Mutating a helical minibinder against a DUF5659 protein

The surface this binder covers is a set of beta strands and adjoining loops, bearing both nonpolar and charged side chains, on a DUF5659 domain-containing protein from Hymenobacter sp. PAMC 26628.

The target sequence: MGFTQSATALEAATIFSSFNINNILVQYTDDDSVMFEFLQAGTYFLLEVFGDGDIAYLRRQGREEPVAYDIRREDLYTTIESMYAAIVGSNVQQ

The starting binder, 84 residues in three helices: MSEDREFRVKYPVLKKRVERVIKAFDEFGDEFSPYARRLFERLLSLIEELEGTSDPEVRRYLLRRARRILLILKVEIREERRRR

Folding the sequences together gives this model.
């Protein structure tokens, strides 16, 4: 069986590309999900788009307990934008 | 009908992920934090509830809750393996 990439995963990849985030690791799972991971200023970010198009988001600051939420498809751009805003704000202050 | 098809697609994927977490806890269970162990116990309880209901709305809710816990546990398991 081959993988089928969802339209939502392609949309997420396109949005990440538009923000010029250079340290994103993209991983494909054996159950048709796509994970977008990166670490910035001690905060770990993970966005997972499942094969059915559902989206989950996890954030872990330092050694704190991770926080995870479901993301509606219409909130995908805003969610990725907020991740980018955190990165840009951190980089500008340096 | 579409809800029943949705469950048939999502549940096998969820079960496979749960089985991987069970395996990790069998291998490293005493070394996981109390937080991760409580989440694991909550996950198993959610799966039992899921298997005991036929209501499509309850199934959808439980699947989403289980997915969030699985995502957290994926990160905890990766961290535990990294410490080794």
């Amino acid at each position: 069986m081959g993988f089928t990439q969802s339209a939502t995963a392609l949309e997420a990849a396109t949005i990440f590309s538009s923000f010029n985030i250079n340290n994103i690791l993209v991983q494909y799972t054996d159950d048709d999900s796509v994970m977008f991971e990166f670490l910035q200023a001690g905060t770990y970010f993970l966005l997972e788009v499942f094969g059915d198009g559902d989206i989950a988001y996890l954030r872990r600051q330092g050694r704190e307990e991770p926080v995870a939420y479901d993301i509606r498809r219409e909130d995908l751009y805003t969610t990725i934008e907020s991740m980018y805003a955190a990165i840009v704000g951190s980089n500008v202050q340096q | 009908m579409s809800e029943d098809r949705e469950f048939r697609v999502k549940y096998p994927v969820l079960k496979k992920r749960v089985e991987r977490v069970i395996k990790a806890f069998d291998e490293f269970g005493d070394e996981f934090s109390p937080y991760a162990r409580r989440l694991f116990e909550r996950l198993l309880s959610l799966i039992e509830e899921l298997e005991g209901t036929s209501d499509p709305e309850v199934r959808r809710y439980l699947l989403r809750r289980a997915r969030r816990i699985l995502l957290i546990l994926k990160v905890e398991i990766r961290e535990e393996r990294r410490r080794r």

All structures and outcomes here are computed predictions about the interface, not measurements. Each mutant is made from the best design so far, the incumbent, and compared with it.

With binder Arg64 to Lys and Ile72 to Met, is binding tightened or loosened? Loosened, by the prediction. Both sit on helix 3. Met72 keeps isoleucine's contacts with target Pro66 and Ala68 and adds Leu58. Lys64 rests against target Asp70, where arginine only grazed Asp54 and Asp70. These contacts do not explain the loss, and neither mutation can be blamed alone. The starting design stays.

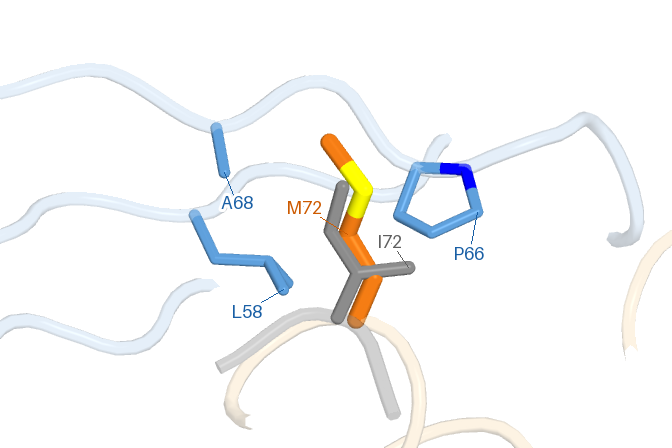
Binder Ile72 (gray) to Met (orange), with target Leu58, Pro66 and Ala68 in blue. The close-ups each come from a single predicted structure, whose polar contacts are dashed; a bond that most other predictions lack is treated as absent in the text.

Relative to the incumbent, does Arg67 to Glu with Glu76 to Gln make a tighter or a looser binder? A looser one is predicted, and it cannot be placed reliably on the target. Binder Arg67 lay against target Phe50 and formed salt bridges with Asp52 and Asp54, whereas binder Glu76 hardly reached the target. A negative charge facing two aspartates is a plausible cause.

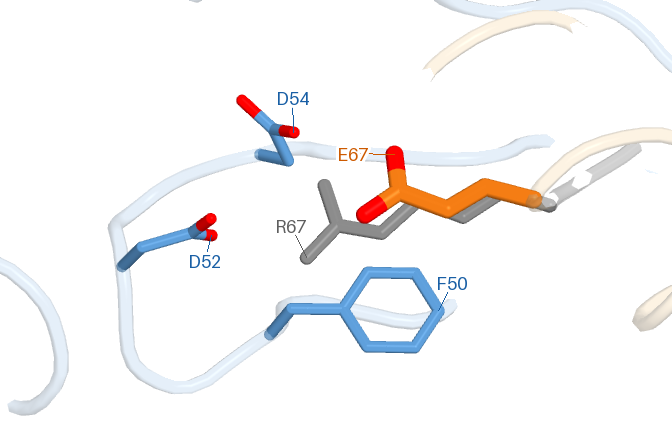
Binder Arg67 to Glu, with target Phe50, Asp52 and Asp54.

How does a binder with Arg64 to Lys and Val75 to Asp compare with the incumbent? Its predicted affinity falls short. Val75, on helix 3, sat against target Tyr44 and Leu58. Aspartate keeps Leu58 and pairs with target Arg60 but leaves Tyr44. Lys64 again meets target Asp70, and binder Arg68 loses target Tyr69. The new salt bridge may not repay the cost of drawing a charge out of water onto a nonpolar patch.

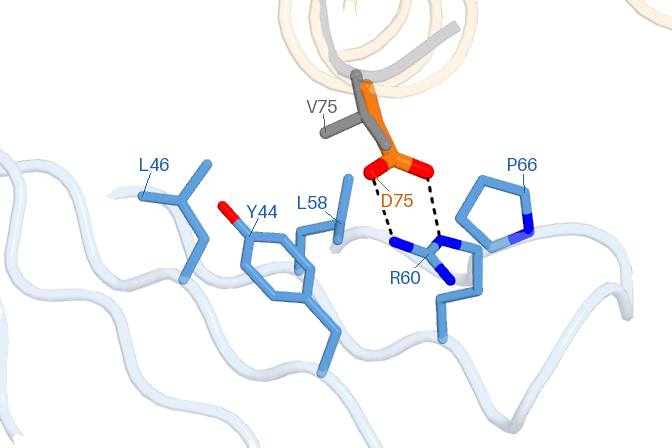
Binder Val75 to Asp, with target Tyr44, Leu58 and Arg60.

Is the effect of binder Glu76 to Leu positive, negative or null? Positive for computed affinity. Glutamate only brushed target Arg60 and Pro66 from helix 3, while leucine settles against Pro66. The nonpolar proline ring probably suits a hydrocarbon neighbor better than a carboxylate. This mutant becomes the incumbent.

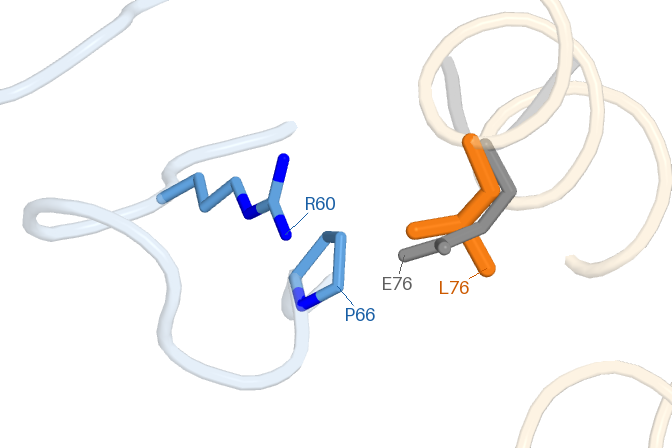
Binder Glu76 to Leu, with target Arg60 and Pro66.

If the binder took Arg17 to His and Leu76 to Tyr, would binding suffer? Yes, it is predicted to suffer badly. From helix 1, Arg17 bridged target Asp31 and Glu48, hydrogen-bonded to Ser33 and touched Phe50. Histidine, shorter and mostly uncharged, keeps only Phe50. Tyr76 still meets target Pro66, so the lost polar network is the likelier cause.

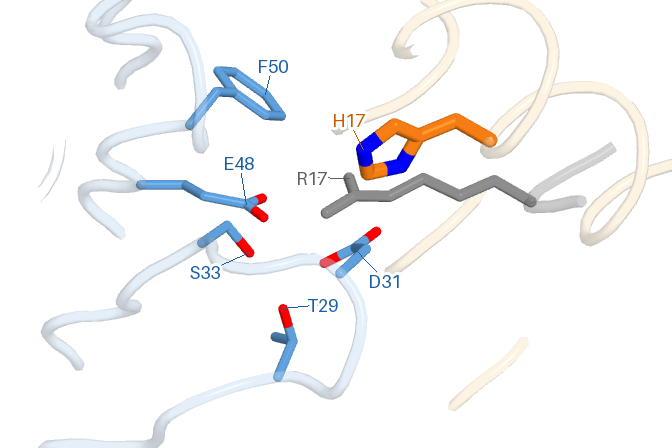
Binder Arg17 to His, with target Asp31, Ser33, Glu48 and Phe50.

How would you rate binder Tyr35 to Trp with Arg68 to Phe? Strongly negative for modelled affinity. Trp35, on helix 2, adds target Pro66 to its Glu65 contact. Arg68, on helix 3, lay along target Ala68, Tyr69 and Asp70 and paired with that aspartate, but phenylalanine retains only Tyr69.

Elsewhere, binder Arg17 loses its bonds to target Ser33 and Glu48, and binder Lys74 leaves target Met35. A new bridge from binder Arg64 to target Asp70 apparently cannot make up for all this.

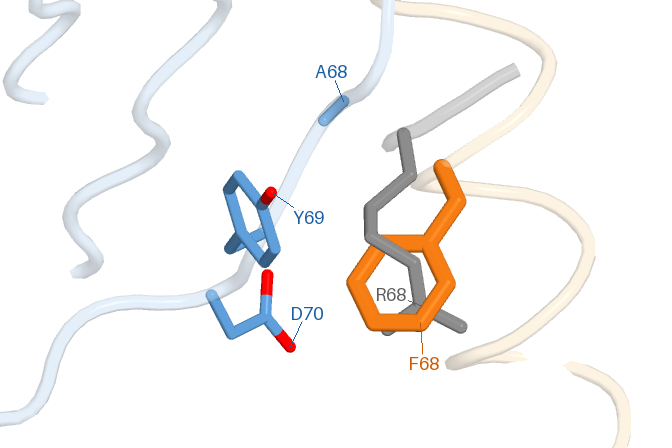
Binder Arg68 to Phe, with target Ala68, Tyr69 and Asp70.

Do binder Arg64 to Asn and Glu79 to Val together tighten or loosen binding? They loosen it greatly in the prediction. In the incumbent, Arg64 pairs with target Asp54, and Glu79, farther along helix 3, with target Arg60 and Arg63. The shorter, neutral replacements scarcely reach the target. Losing salt bridges at two places on one helix probably explains the drop.

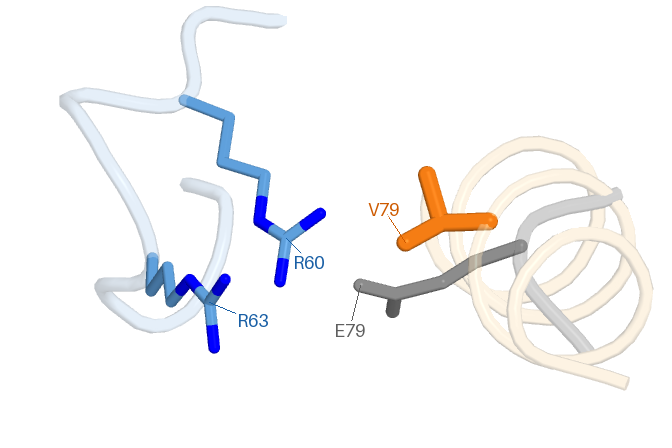
Binder Glu79 to Val, with target Arg60 and Arg63.

Is the binder tighter or looser with Val13 to Ile and Val75 to Leu? Looser, as computed. On helix 1, Ile13 gives up valine's contact with target Asp31. Leu75 reaches target Tyr44 and Pro66 as well as Leu58, and binder Arg67 gains packing against target Asp54, but binder Leu76 comes off Pro66. The extra bulk at 75 may win contacts at its neighbor's expense.

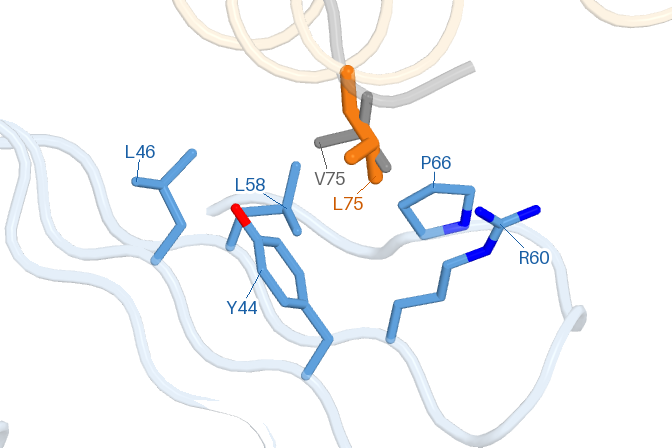
Binder Val75 to Leu, with target Tyr44, Leu58 and Pro66.

How does a binder with Tyr35 to Phe and Ile72 to Met compare? It beats the incumbent in predicted affinity and replaces it. Phe35 touches target Glu65 and Pro66, where tyrosine touched only Glu65. Met72 keeps target Pro66 and Ala68 and adds Leu58 and Val67, although binder Lys74 loses its bridge to target Glu48.

Broader nonpolar packing around the proline is a reasonable explanation. Met72 also appeared in a losing mutant beside Lys64, so a pair's outcome need not describe each member.

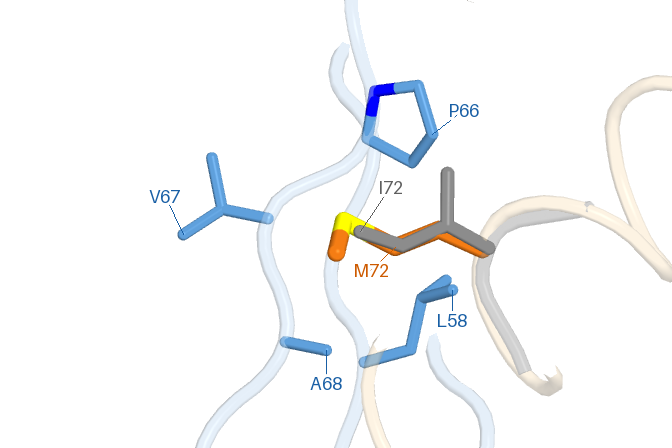
Binder Ile72 to Met, with target Leu58, Pro66, Val67 and Ala68.

Is binder Arg64 to Lys with Leu71 to Tyr positive, negative or null for affinity? Sharply negative in the prediction, with no dependable bound arrangement. Leu71, in the middle of the helix 3 contact face, fitted against target Leu46, Ala56 and Leu58, and Arg64 bridged target Asp54. Tyrosine may be too large and polar for that patch, though Lys64 could share the blame.

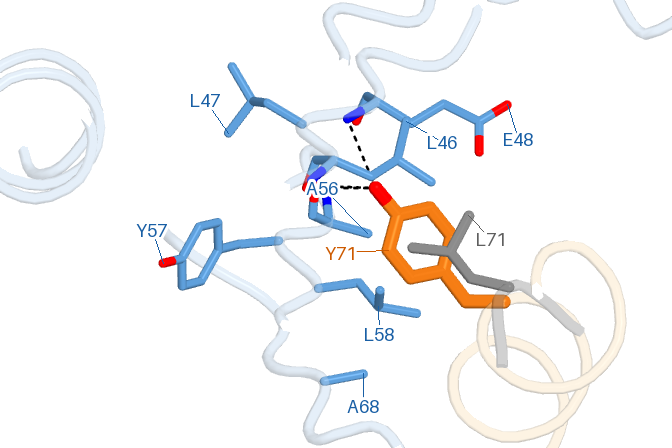
Binder Leu71 to Tyr, with target Leu46, Ala56 and Leu58.

Would binding suffer from binder Lys23 to Ala? No, it is expected to hold steady. Neither side chain keeps contact with the target from this helix 1 position. Binder Arg64 gains a salt bridge to target Asp70 without evident benefit, and the incumbent stays.

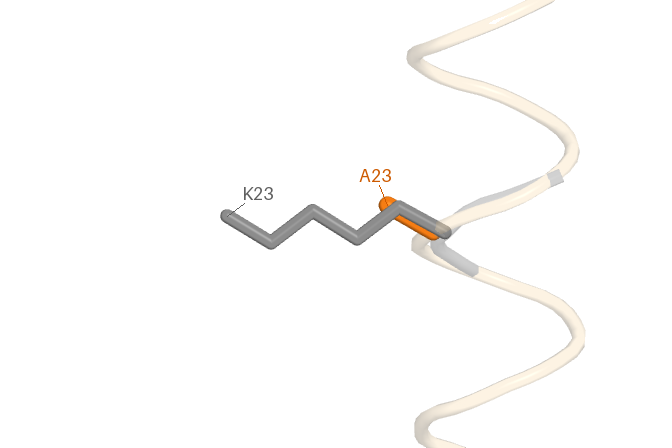
Binder Lys23 to Ala, with no target residue near enough to draw.

How would you rate binder Tyr11 to Phe with Leu63 to Ile? Positive for predicted affinity, and both are carried forward. These positions, on helices 1 and 3, make no lasting target contact before or after, so contacts do not explain the gain. A change in the binder's own packing is one possibility.

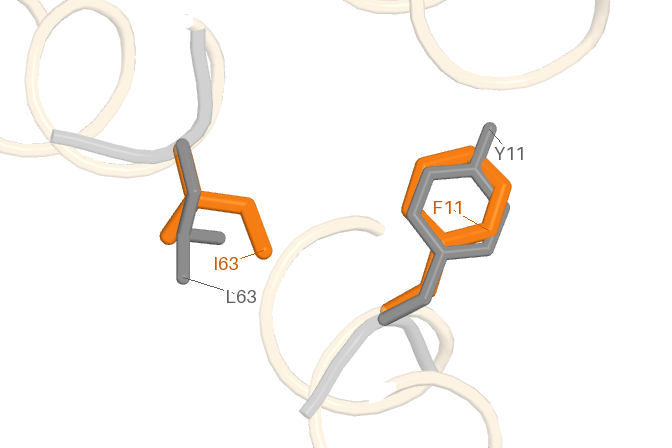
Binder Tyr11 to Phe and Leu63 to Ile, with no target residue in range.

With binder Lys16 to Asn and Gly29 to Lys, is binding tightened or loosened? Seemingly neither, as modelled. Position 16 on helix 1 and position 29 in a loop have no stable target partner in either design. Binder Met72 loses target Val67 at no apparent cost, and neither mutation is kept.

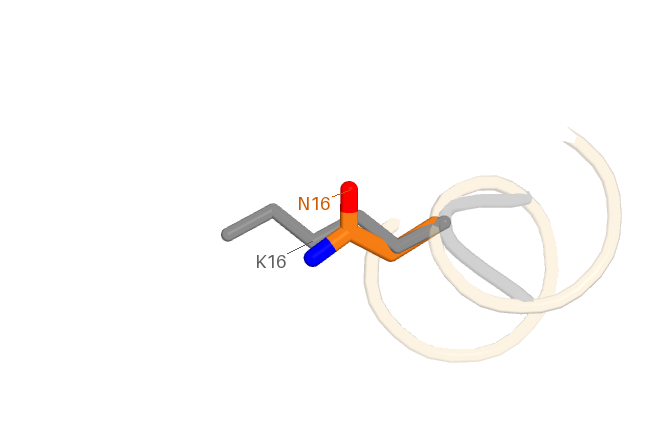
Binder Lys16 to Asn, with no target residue close enough to show.

Is a binder with Glu6 to Lys and Arg67 to Phe tighter or looser? Neither; its predicted affinity is about the same, so the incumbent stands. Phe67 keeps target Phe50 but forfeits the bridges to Asp52 and Asp54, and binder Arg64 stops packing against Asp54.

On helix 1, however, Lys6 removes a negative charge beside target Asp52. Binder Lys10 gains target Phe50 and a bridge to Asp54, and binder Lys16 pairs with target Asp30. The gains and losses may cancel.

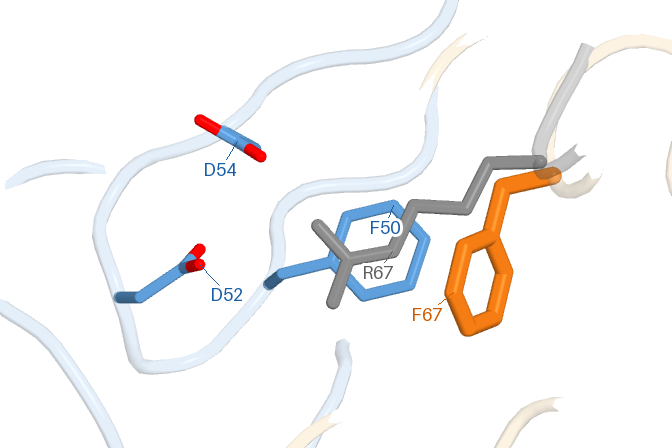
Binder Arg67 to Phe, with target Phe50, Asp52 and Asp54.

How does the binder with Val58 to Glu compare? It closely matches the incumbent in computed affinity and is not adopted. Neither residue engages the target from this early part of helix 3, which probably makes the added charge tolerable.

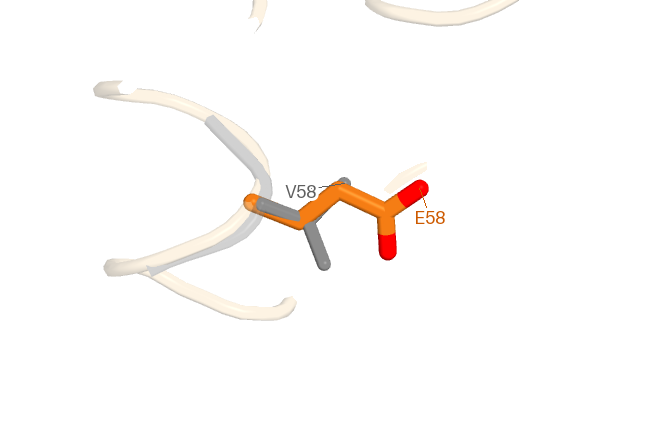
Binder Val58 to Glu, with no target residue in range.

Is the effect of binder Arg60 to Thr with Ala66 to Gly positive, negative or null? Null for predicted affinity, so the incumbent remains. Neither helix 3 position holds the target before or after. Binder Glu6 no longer sits close to target Asp52, and binder Arg64 loses packing against target Asp54, with no evident net effect.

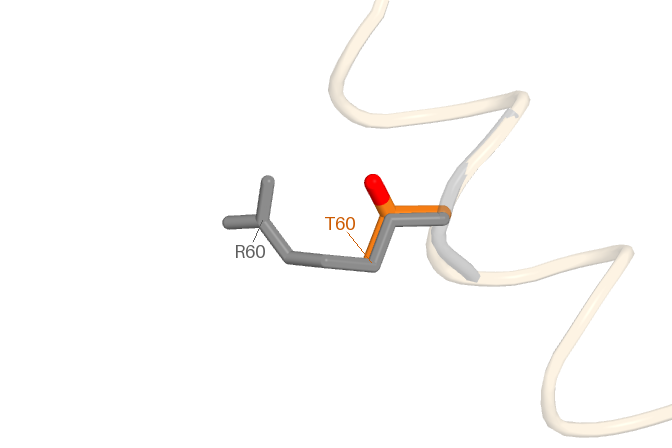
Binder Arg60 to Thr, with no target residue near enough to draw.

If the binder took Phe35 to Tyr and Arg64 to Glu, would binding suffer? Yes, severely, in the prediction. Tyr35 keeps target Glu65 and trades packing against Pro66 for a hydrogen bond to its backbone. Glu64 loses the bridge to target Asp54 and puts a negative charge near Asp70. That reversal is the likelier cause, even though binder Glu6 no longer crowds target Asp52.

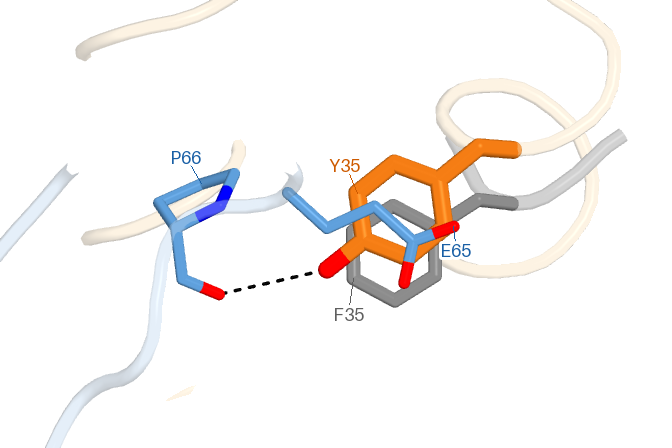
Binder Phe35 to Tyr, with target Glu65 and Pro66.

How would you rate binder Val18 to Ala? Null for modelled affinity, and it is not kept. Although next to Arg17 on helix 1, neither side chain has a lasting target contact. Binder Arg64 again loses packing against target Asp54 without apparent harm.

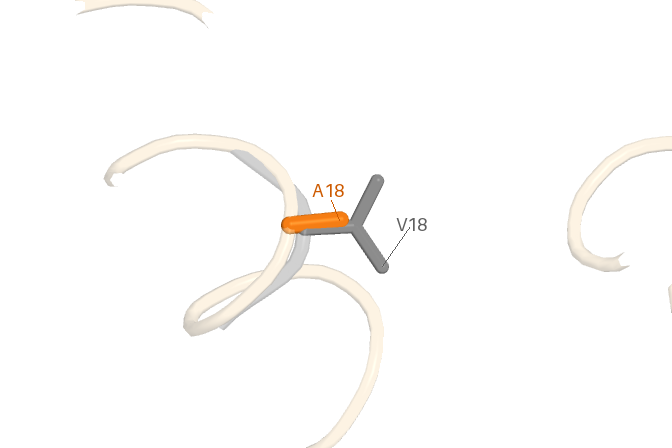
Binder Val18 to Ala, with no target residue close enough to show.

With binder Val75 to Trp and Arg78 to Met, is binding tightened or loosened? Loosened, as computed. Trp75 keeps target Tyr44 and Arg60 but swaps Leu58 for Pro66. One turn along helix 3, Met78 merely rests on target Tyr44, where arginine hydrogen-bonded to it and bridged Glu37. Binder Glu79 also loses its bridge to target Arg60. These polar losses probably outweigh the new packing, including binder Lys74 against target Leu46.

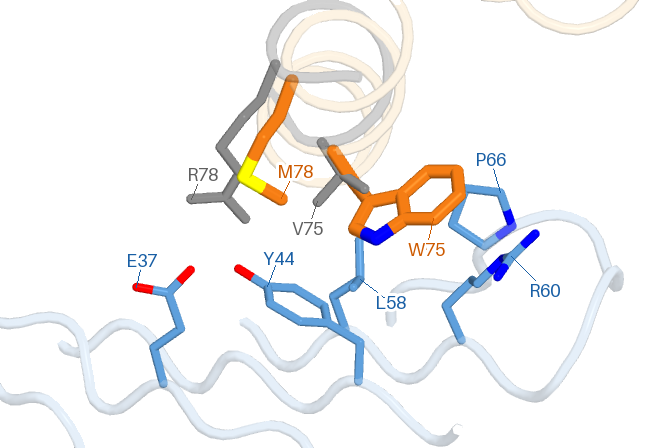
Binder Val75 to Trp and Arg78 to Met, with target Glu37, Tyr44, Leu58, Arg60 and Pro66.

The best design overall carries Glu76 to Leu, Tyr35 to Phe, Ile72 to Met, Tyr11 to Phe and Leu63 to Ile. It is predicted to bind far better than the start, with a confidently modelled interface.

Its sequence: MSEDREFRVKFPVLKKRVERVIKAFDEFGDEFSPFARRLFERLLSLIEELEGTSDPEVRRYLIRRARRILLMLKVLIREERRRR

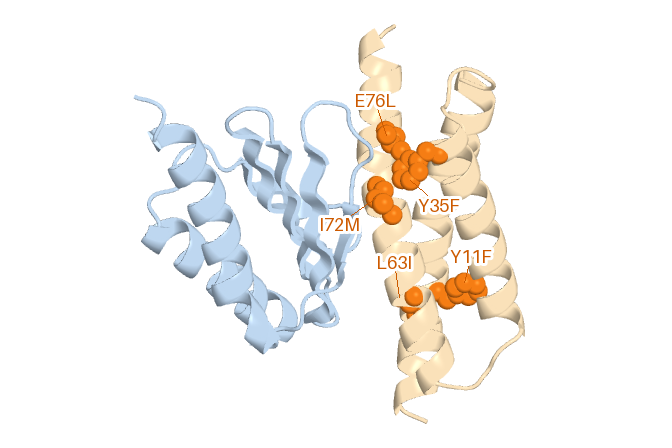
The final complex, with the target pale blue, the binder pale orange and the side chains that differ from the start as orange spheres.

For this target, the predictions favor a nonpolar center on helix 3. Binder Leu71 covers target Leu46, Ala56 and Leu58, and binder Val75 meets target Tyr44 and Leu58. Binder Phe35, Met72 and Leu76 gather around target Pro66, though only Leu76 shows its benefit as a single mutation. Binder Phe11 and Ile63 are favored as a pair, for unclear reasons.

Around that center, the predictions favor complementary charges. Binder Arg17 faces target Asp31 and Glu48, while binder Arg64, Arg68 and Arg78 face target Asp54, Asp70 and Glu37 respectively. Binder Glu79 answers target Arg60 and Arg63. Binder position 67 takes arginine, or phenylalanine when accompanied by Lys6.

The predictions argue against acids at binder positions 64 and 67, tyrosine at 71, a charged or larger residue at 75, and replacing the charged residues at 17, 64, 68, 78 or 79. Each of these warnings comes from paired mutations, so the share of any one position remains an inference.